Mutations in a minibinder against tRNA 2-thiouridine synthesizing protein B

The target is tRNA 2-thiouridine synthesizing protein B from Desulfovibrionales: MLFFVNKPEEKVLERIALVGGDEDKALLLVGDAAVLGTAHWEEKLEDMDVEDIYVAKDAVDARNIELSDNCEVVDYAQMVDLLLGSDEKVVSL

The starting minibinder is: SEEEAMREMNYLLEKFEEYVKKHPGDKEVALKSFEMILILLVEKHGKKIGREAVDKAIKIVPQYKNDLERIKKKVLN

Folding the sequences together gives this model.
């Protein structure tokens, strides 16, 4: 299950945990939500069964963010492929 | 740049059309994914390219016209 996340809010993470339950989750972090890819959030996301963390390159570059090692930086074409090129269920919050 | 904006818009349109052809029964998924990517395109390059993207998507996938018009109003006002 792939979640499109554009807000850096803990209540968004609570909704992701509710919608995803115990299923393995992937996040696509864009805009200000890129901060959720930092080490500060790593344990919380692991506890929620988030296995894949994709972070928009433009968001990282614009904010000079240091991502945790478990994040993958993705460009526009890769984001299009994630959202339109996979069989994963996509959820926007 | 305007050239980058056009390339990114065209990639969205190409992949959207490809998805619709490959998965004709998955209308809701196709439209939801298009909307998410449209938001990314608009945030990066502005509303003008976003409106053009939707207008071109309607020409390519006219069977989704009403839903694409709804997305246009939602994302672009």
């Amino acid at each position: 299950m792939l979640f499109f996340v554009n807000k850096p809010e803990e209540k968004v993470l609570e909704r992701i945990a509710l919608v995803g339950g115990d299923e393995d989750k992937a996040l696509l972090l864009v805009g200000d939500a890129a901060v959720l890819g930092t080490a500060h959030w790593e344990e919380k996301l692991e506890d929620m069964d988030v296995e894949d963390i994709y972070v928009a390159k433009d968001a990282v570059d614009a904010r000079n963010i240091e991502l945790s090692d478990n994040c993958e930086v993705v460009d526009y074409a890769q984001m299009v492929d994630l959202l339109l090129g996979s069989d994963e269920k996509v959820v926007s919050l | 740049s305007e050239e980058e904006a056009m390339r990114e818009m065209n990639y969205l349109l190409e992949k959207f059309e490809e998805y619709v052809k490959k998965h004709p029964g998955d209308k809701e998924v196709a439209l939801k994914s298009f909307e998410m990517i449209l938001i990314l395109l608009v945030e990066k390059h502005g509303k003008k390219i976003g409106r053009e993207a939707v207008d071109k998507a309607i020409k390519i996938v006219p069977q989704y016209k009403n839903d694409l018009e709804r997305i246009k109003k939602k994302v672009l006002n």

Every structure here, and every gain, loss or lack of change in binding, is a computational estimate rather than a measurement.

Is predicted binding to the target worse or better with S33→W, in the binder's second helix? Far worse. In the starting design, S33 hydrogen bonds to the backbone of target L83 and rests against target L83 and L84. With tryptophan, no reliable bound arrangement emerges. The large indole ring probably does not fit where serine sits so close to the target. The starting design remains the current lead, on which the next mutation is made.

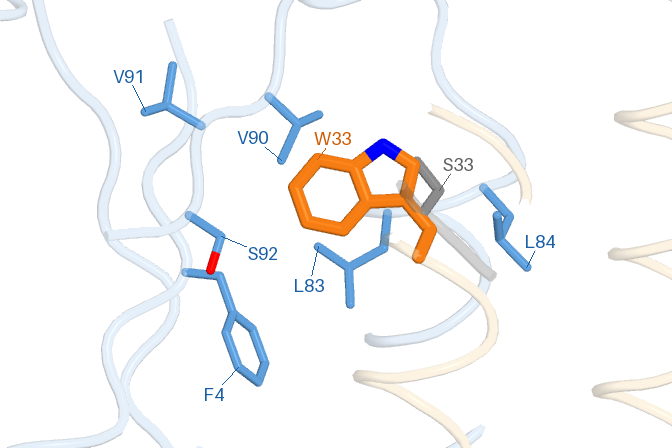
S33→W beside target F4, L83, L84 and V90, with the old side chain in gray, the new one in orange and target residues in blue. Throughout, dashed lines are the polar contacts of just the one model drawn; a bond that most other predictions lack is treated as absent in the text.

What would you expect L12→W, in the binder's first helix, to do to the strength of binding, if anything? Probably weaken it. L12 only grazes target Y76 and L84, and the tryptophan design cannot be placed on the target with confidence. A light contact, it seems, need not mean there is room for a much bigger side chain. Leucine stays.

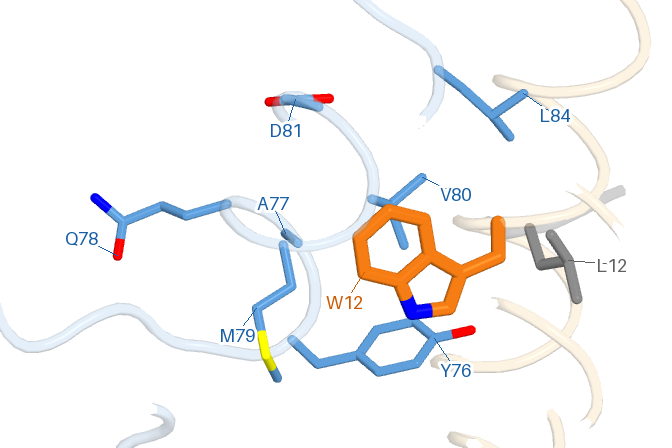
L12→W laid onto the earlier design's pose, near target Y76, V80 and L84.

Does M36→L, in the binder's second helix, weaken or strengthen the modelled association with the target? It strengthens it. M36 lies against target F4, L83, V90 and S92, and leucine keeps all of these but V90. The gain may come from shape: leucine is shorter and less flexible, so it gives up less freedom when it settles on this largely hydrophobic patch. This design becomes the current lead.

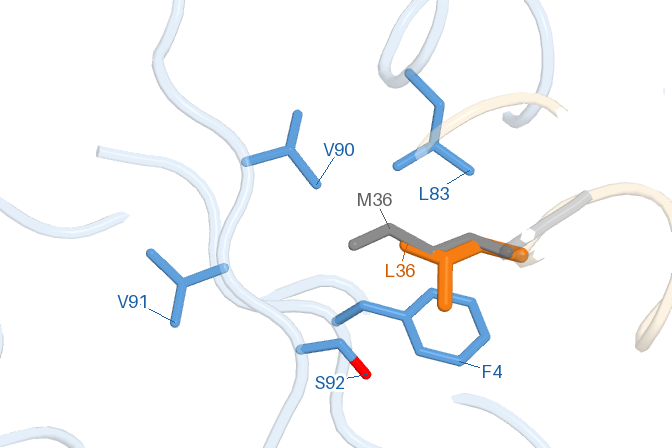
M36→L among target F4, L83, V90 and S92.

Is computed binding worse or better with S33→H in the binder's second helix? Neither; it is about the same. Histidine preserves serine's hydrogen bond to the target L83 backbone and its contacts with L83 and L84, and also reaches target V90. Elsewhere, binder H23 gains a hydrogen bond to target D87, target Y76 trades a hydrogen bond with the backbone of binder E8 for one with that of binder I37, and binder L36 loses touch with target L83. These changes may cancel out, and the current lead keeps serine.

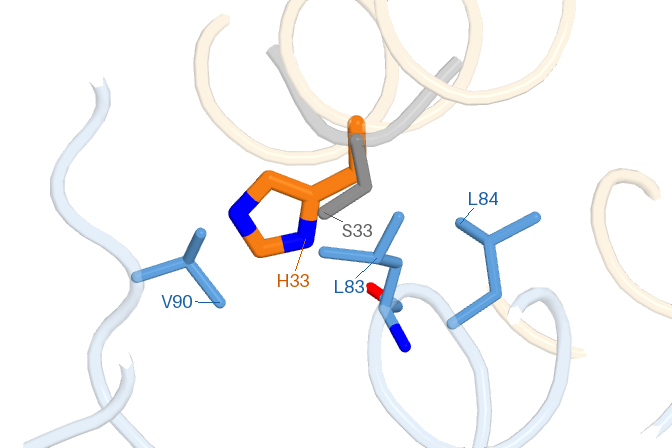
S33→H with target L83, L84 and V90.

What effect, if any, would you expect L40→M, in the binder's second helix, to have on binding? It probably weakens it a great deal. L40 nestles against target F4, V30 and M79, whereas methionine meets F4 and M79 but misses V30. Both residues are hydrophobic, which suggests that the forked end of leucine fills this spot better than an unbranched chain. The mutation is dropped.

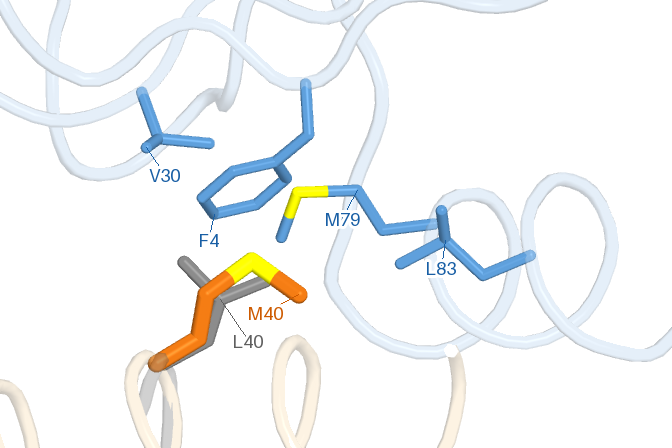
L40→M with target F4, V30, M79 and L83.

Does S33→W weaken or strengthen the predicted association now that the binder carries L36? It weakens it sharply. This time a bound structure is obtained, with tryptophan spread over target F4, L83, L84, V90, V91 and S92. However, serine's hydrogen bond to the target L83 backbone is gone, and binder L36 loses target L83 and S92. The ring appears to win its contacts at the expense of that bond and of a neighbor's packing. Serine stays.

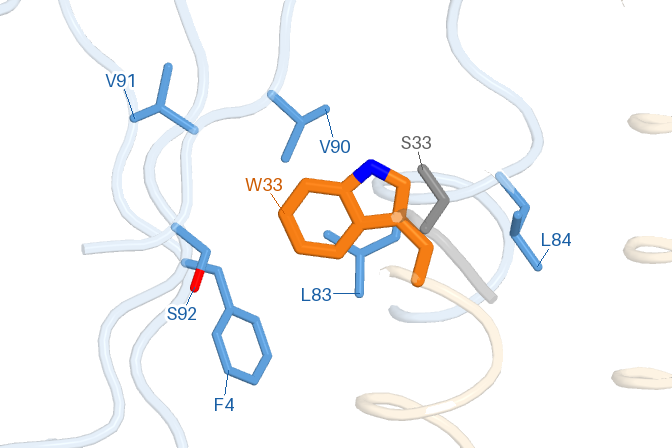
S33→W with target F4, L83, L84, V90, V91 and S92.

Is modelled binding worse or better with I37→W in the binder's second helix? Much worse. I37 sits among target Y76, V80, L83 and L84, a hydrophobic helical surface, and the tryptophan design finds no dependable way to dock. The likely cause is bulk that holds the helices apart. The current lead is unchanged.

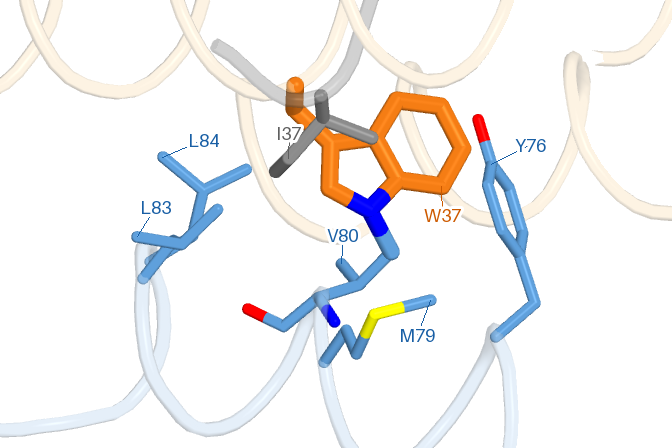
I37→W against target Y76, V80, L83 and L84.

What would you expect I37→Y, at the same binder position, to do to binding? Probably weaken it severely. Again the complex is too uncertain to show what replaces isoleucine's contacts. Tyrosine is smaller than tryptophan but still brings a rigid ring, along with a polar hydroxyl. Together, the two results suggest that this site suits a compact aliphatic side chain, and isoleucine is retained.

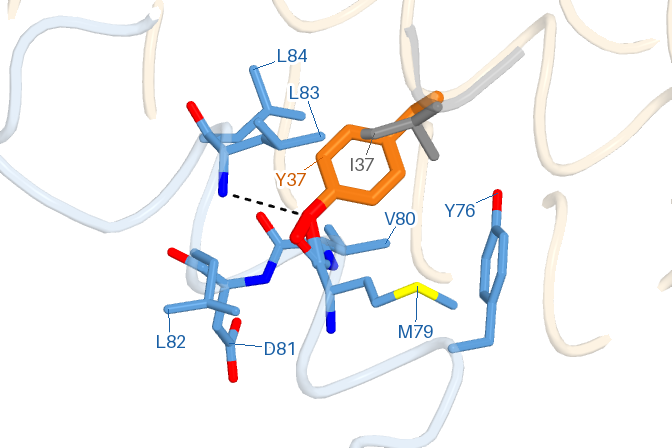
I37→Y against target Y76, M79, V80, L83 and L84.

Does E43→T, in the binder's second helix, weaken or strengthen the computed association? It weakens it greatly. E43 has no persistent contact with the target, yet the threonine design lacks a trustworthy bound structure, so contacts do not explain the result. One possibility is that threonine, which branches right next to the backbone, supports the helix less well than glutamate. Glutamate stays.

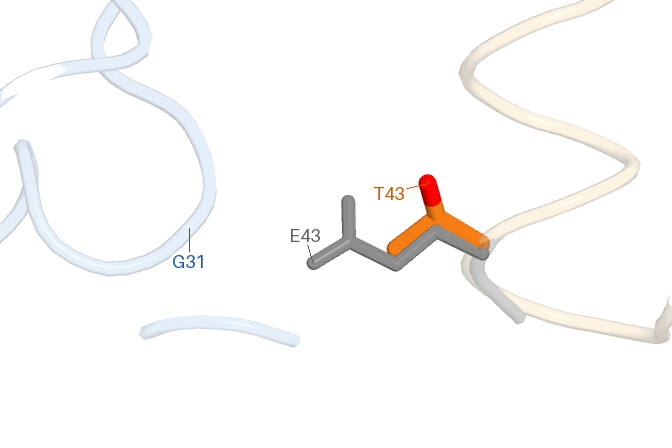
E43→T laid onto the earlier design's pose, with target G31.

Is predicted binding worse or better with Y19→R in the binder's first helix? Far worse. Y19 leans on target L84, and arginine keeps that contact while adding a hydrogen bond to the L84 backbone. Binder L12, L36 and I39 also pick up target Y76, V90 and F4, respectively. Against this, the hydrogen bonds from binder Y11 to target D81 and from the binder E8 backbone to target Y76 disappear, and binder K15 leaves target L84. The aromatic ring may cover L84 and seat the first helix better than a flexible, charged chain does. Tyrosine is kept.

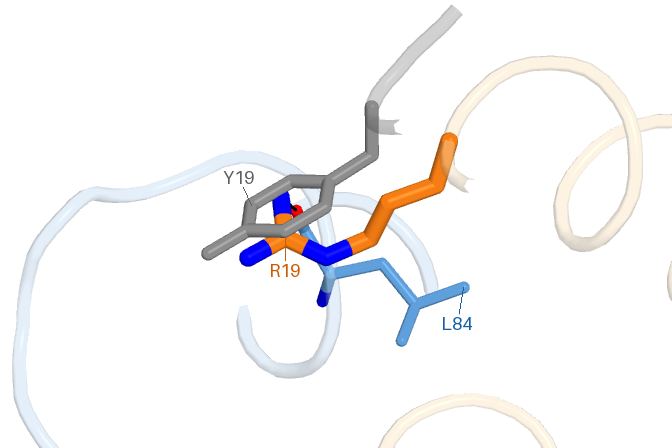
Y19→R beside target L84.

How would you expect L40→I, in the binder's second helix, to affect binding, if at all? It probably weakens it drastically. Leucine's fit against target F4, V30 and M79 gives way to a complex that cannot be modelled with confidence. Isoleucine has the same atoms but branches nearer the backbone. Taken with the methionine design, this points to a need for leucine's particular shape, and the current lead keeps it.

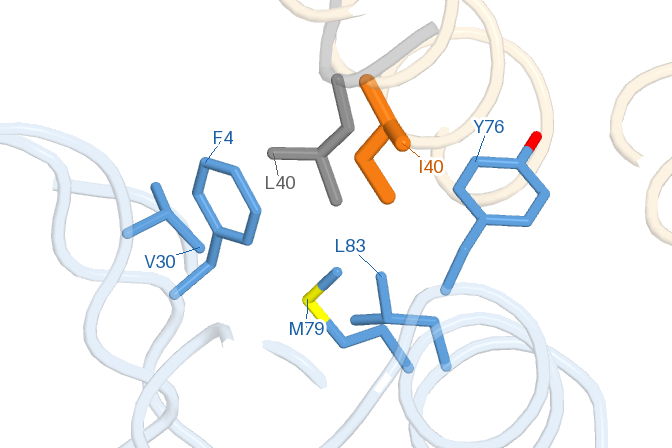
L40→I laid onto the earlier design's pose, with target F4, V30, Y76 and M79.

Does V61→L, in a loop of the binder, weaken or strengthen the predicted association? It weakens it by a wide margin. V61 makes no lasting contact with the target, and the leucine design has no well-defined binding position. The interface offers no explanation, though the larger side chain might disturb the binder's own packing. Valine stays.

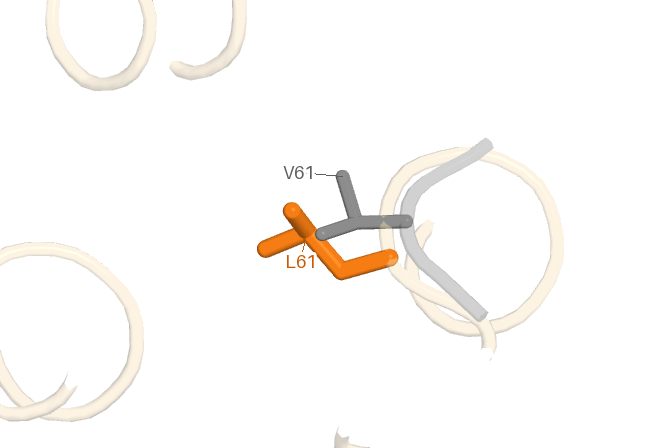
V61→L laid onto the earlier design's pose, with no target residue close enough to draw.

Is computed binding worse or better with Y11→R in the binder's first helix? Much worse. Y11 lies across target A77, V80 and D81 and hydrogen bonds to D81. Arginine could in principle pair with that aspartate, but it holds on to no target residue consistently, and the binder docks differently. Tyrosine probably suits the site because it offers both a flat face for packing and a hydroxyl for the acid. The mutation is not kept.

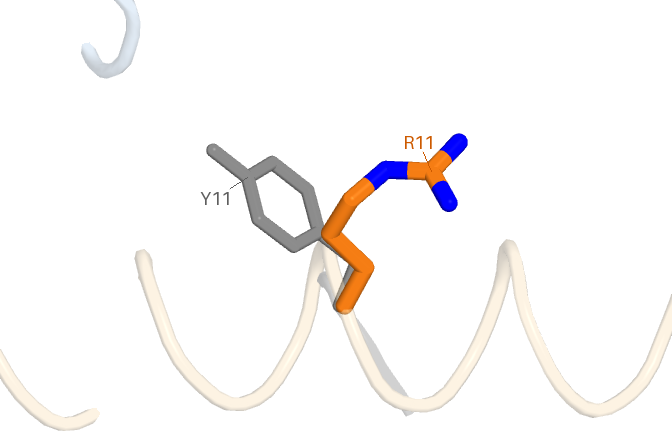
Y11→R with the old binder laid onto the new pose and no target residue close enough to draw.

What would you expect F16→I, in the binder's first helix, to do to binding strength? Probably reduce it. F16 only brushes target L84, and isoleucine makes firmer contact there. However, binder K15 loses L84, and the binder E8 backbone loses its hydrogen bond to target Y76. Phenylalanine may matter mainly for how it positions the helix, and it remains in the current lead.

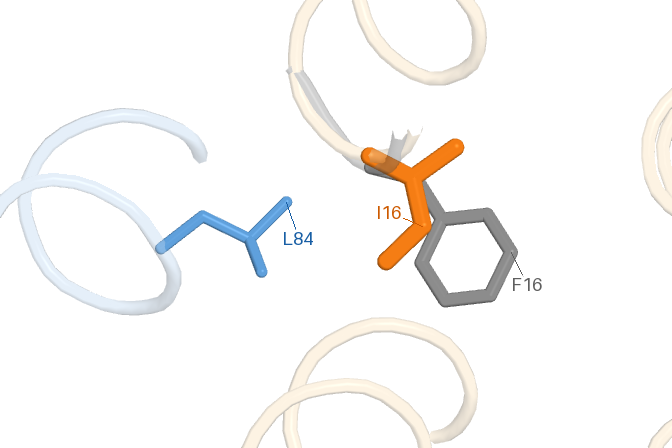
F16→I beside target L84.

Does Y19→M, in the binder's first helix, weaken or strengthen the modelled association? It weakens it greatly. Where tyrosine rests on target L84, methionine yields no convincing complex. Since a charged and a hydrophobic replacement both fare badly, the broad, rigid ring is plausibly what counts here. Tyrosine stays.

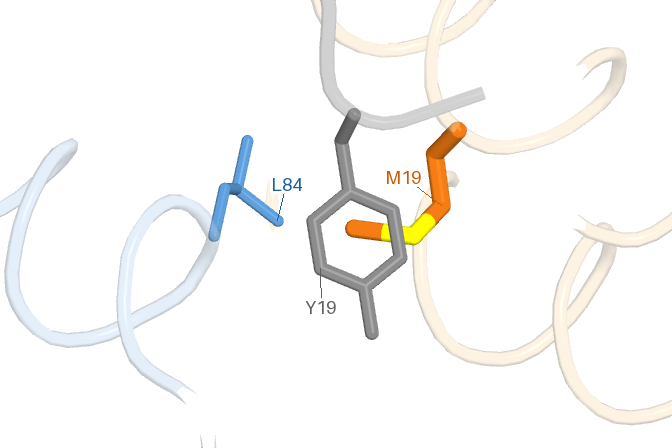
Y19→M beside target L84.

Is predicted binding worse or better with E8→N in the binder's first helix? Better. Both residues lie against target Y76, but the hydrogen bond with Y76 moves from the binder's backbone at position 8 to its backbone at I37. The same switch accompanies S33→H without benefit, so it is unlikely to be the whole reason. A shorter, uncharged side chain may simply sit more comfortably beside the aromatic ring. This design, carrying N8 and L36, becomes the current lead.

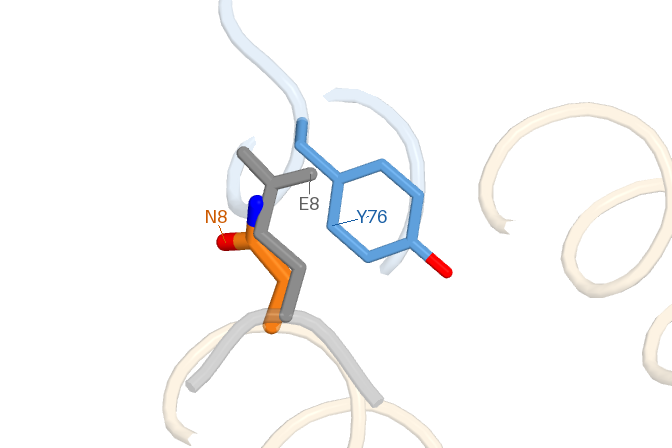
E8→N beside target Y76.

What would you expect from L36→M, which puts methionine back in the binder's second helix? Probably much weaker binding. Leucine touches target F4, L83 and S92, while methionine here reaches only F4 and L83. Methionine does reach S92 in the starting design and still trails leucine, so a better-fitting, less flexible side chain is the explanation that suits both comparisons. Leucine is retained.

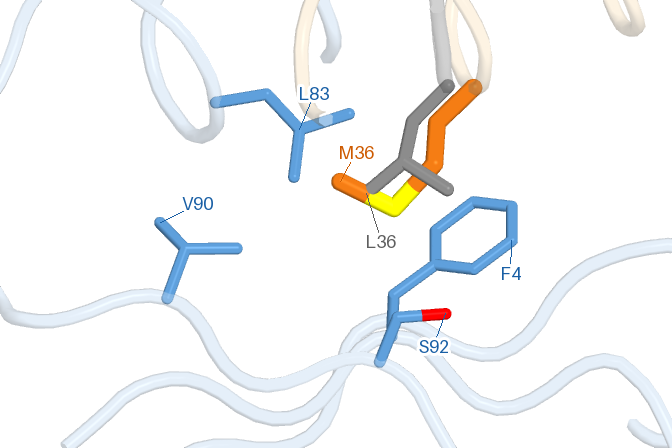
L36→M among target F4, L83, V90 and S92.

Does K44→M, in the binder's second helix, weaken or strengthen the computed association? It does neither to any clear degree. K44 forms a salt bridge with target D58. Methionine cannot, but it stays against D58 and adds contact with target Y76, while binder K15 slips off target L84. New hydrophobic packing may roughly repay the lost charge pair. The current lead keeps lysine.

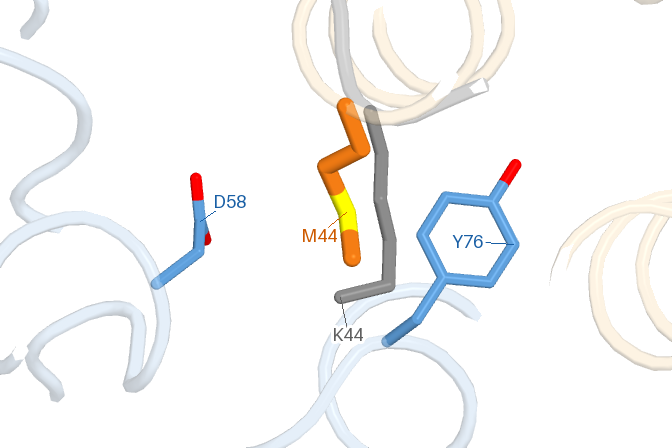
K44→M with target D58 and Y76.

Is modelled binding worse or better with V29→Q in the binder's second helix? Better. Valine has no regular contact with the target, whereas the longer glutamine hydrogen bonds to the backbone of target E88 and lies against target V90. Loops often leave backbone groups available to an amide, and glutamine seems to use this to extend the interface. This design becomes the current lead.

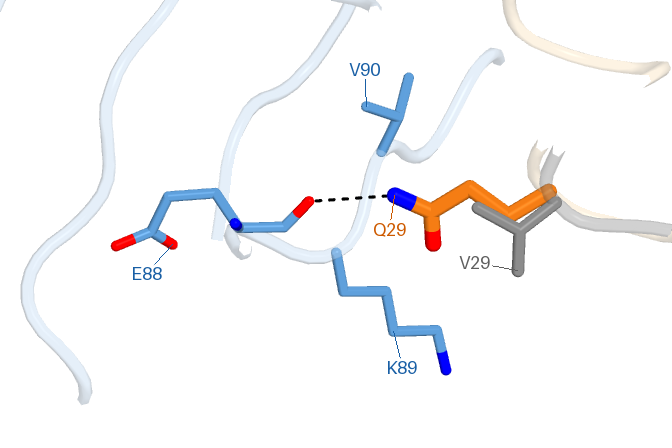
V29→Q with target E88, K89 and V90.

The best design overall combines E8→N, V29→Q and M36→L, and is predicted to bind far better than the start, with a confidently modelled interface. Its sequence is: SEEEAMRNMNYLLEKFEEYVKKHPGDKEQALKSFELILILLVEKHGKKIGREAVDKAIKIVPQYKNDLERIKKKVLN

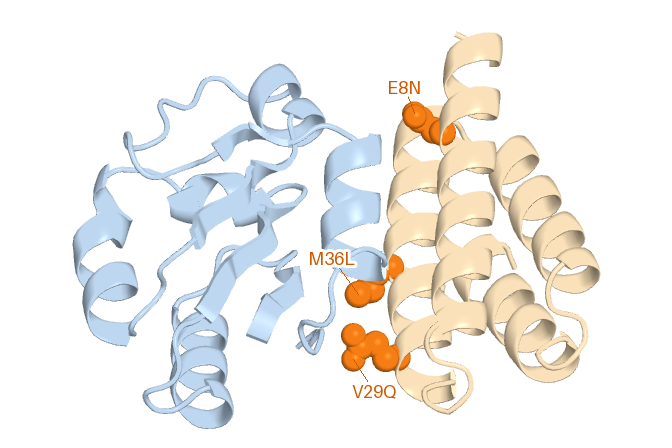
The whole final complex, with the target in pale blue, the binder in pale orange and the side chains that differ from the start as orange spheres.

Against this target, the predictions favor a core of compact aliphatic side chains on the binder's second helix. Leucine at 36 covers target F4, L83 and S92, isoleucine at 37 meets target Y76, V80, L83 and L84, and leucine at 40 fits target F4, V30, Y76 and M79, with binder L41 also against Y76. At binder position 33, serine and histidine do about equally well, and both hydrogen bond to the target L83 backbone.

Around that core, the predictions favor binder tyrosines at 11, for target A77, V80 and D81, and at 19, for target L84. They prefer neutral amides at binder positions 8 and 29: asparagine beside target Y76, and glutamine reaching the target loop at E88 and V90. Binder position 44 accepts either lysine or methionine next to target D58.

They disfavor tryptophan at binder positions 12 and 33, large aromatics at 37, methionine at 36 or 40, isoleucine at 40, and the flexible chains tried in place of the two tyrosines. They also favor keeping binder F16, E43 and V61, where the substitutions tried lower predicted binding even though the original residues touch the target little or not at all.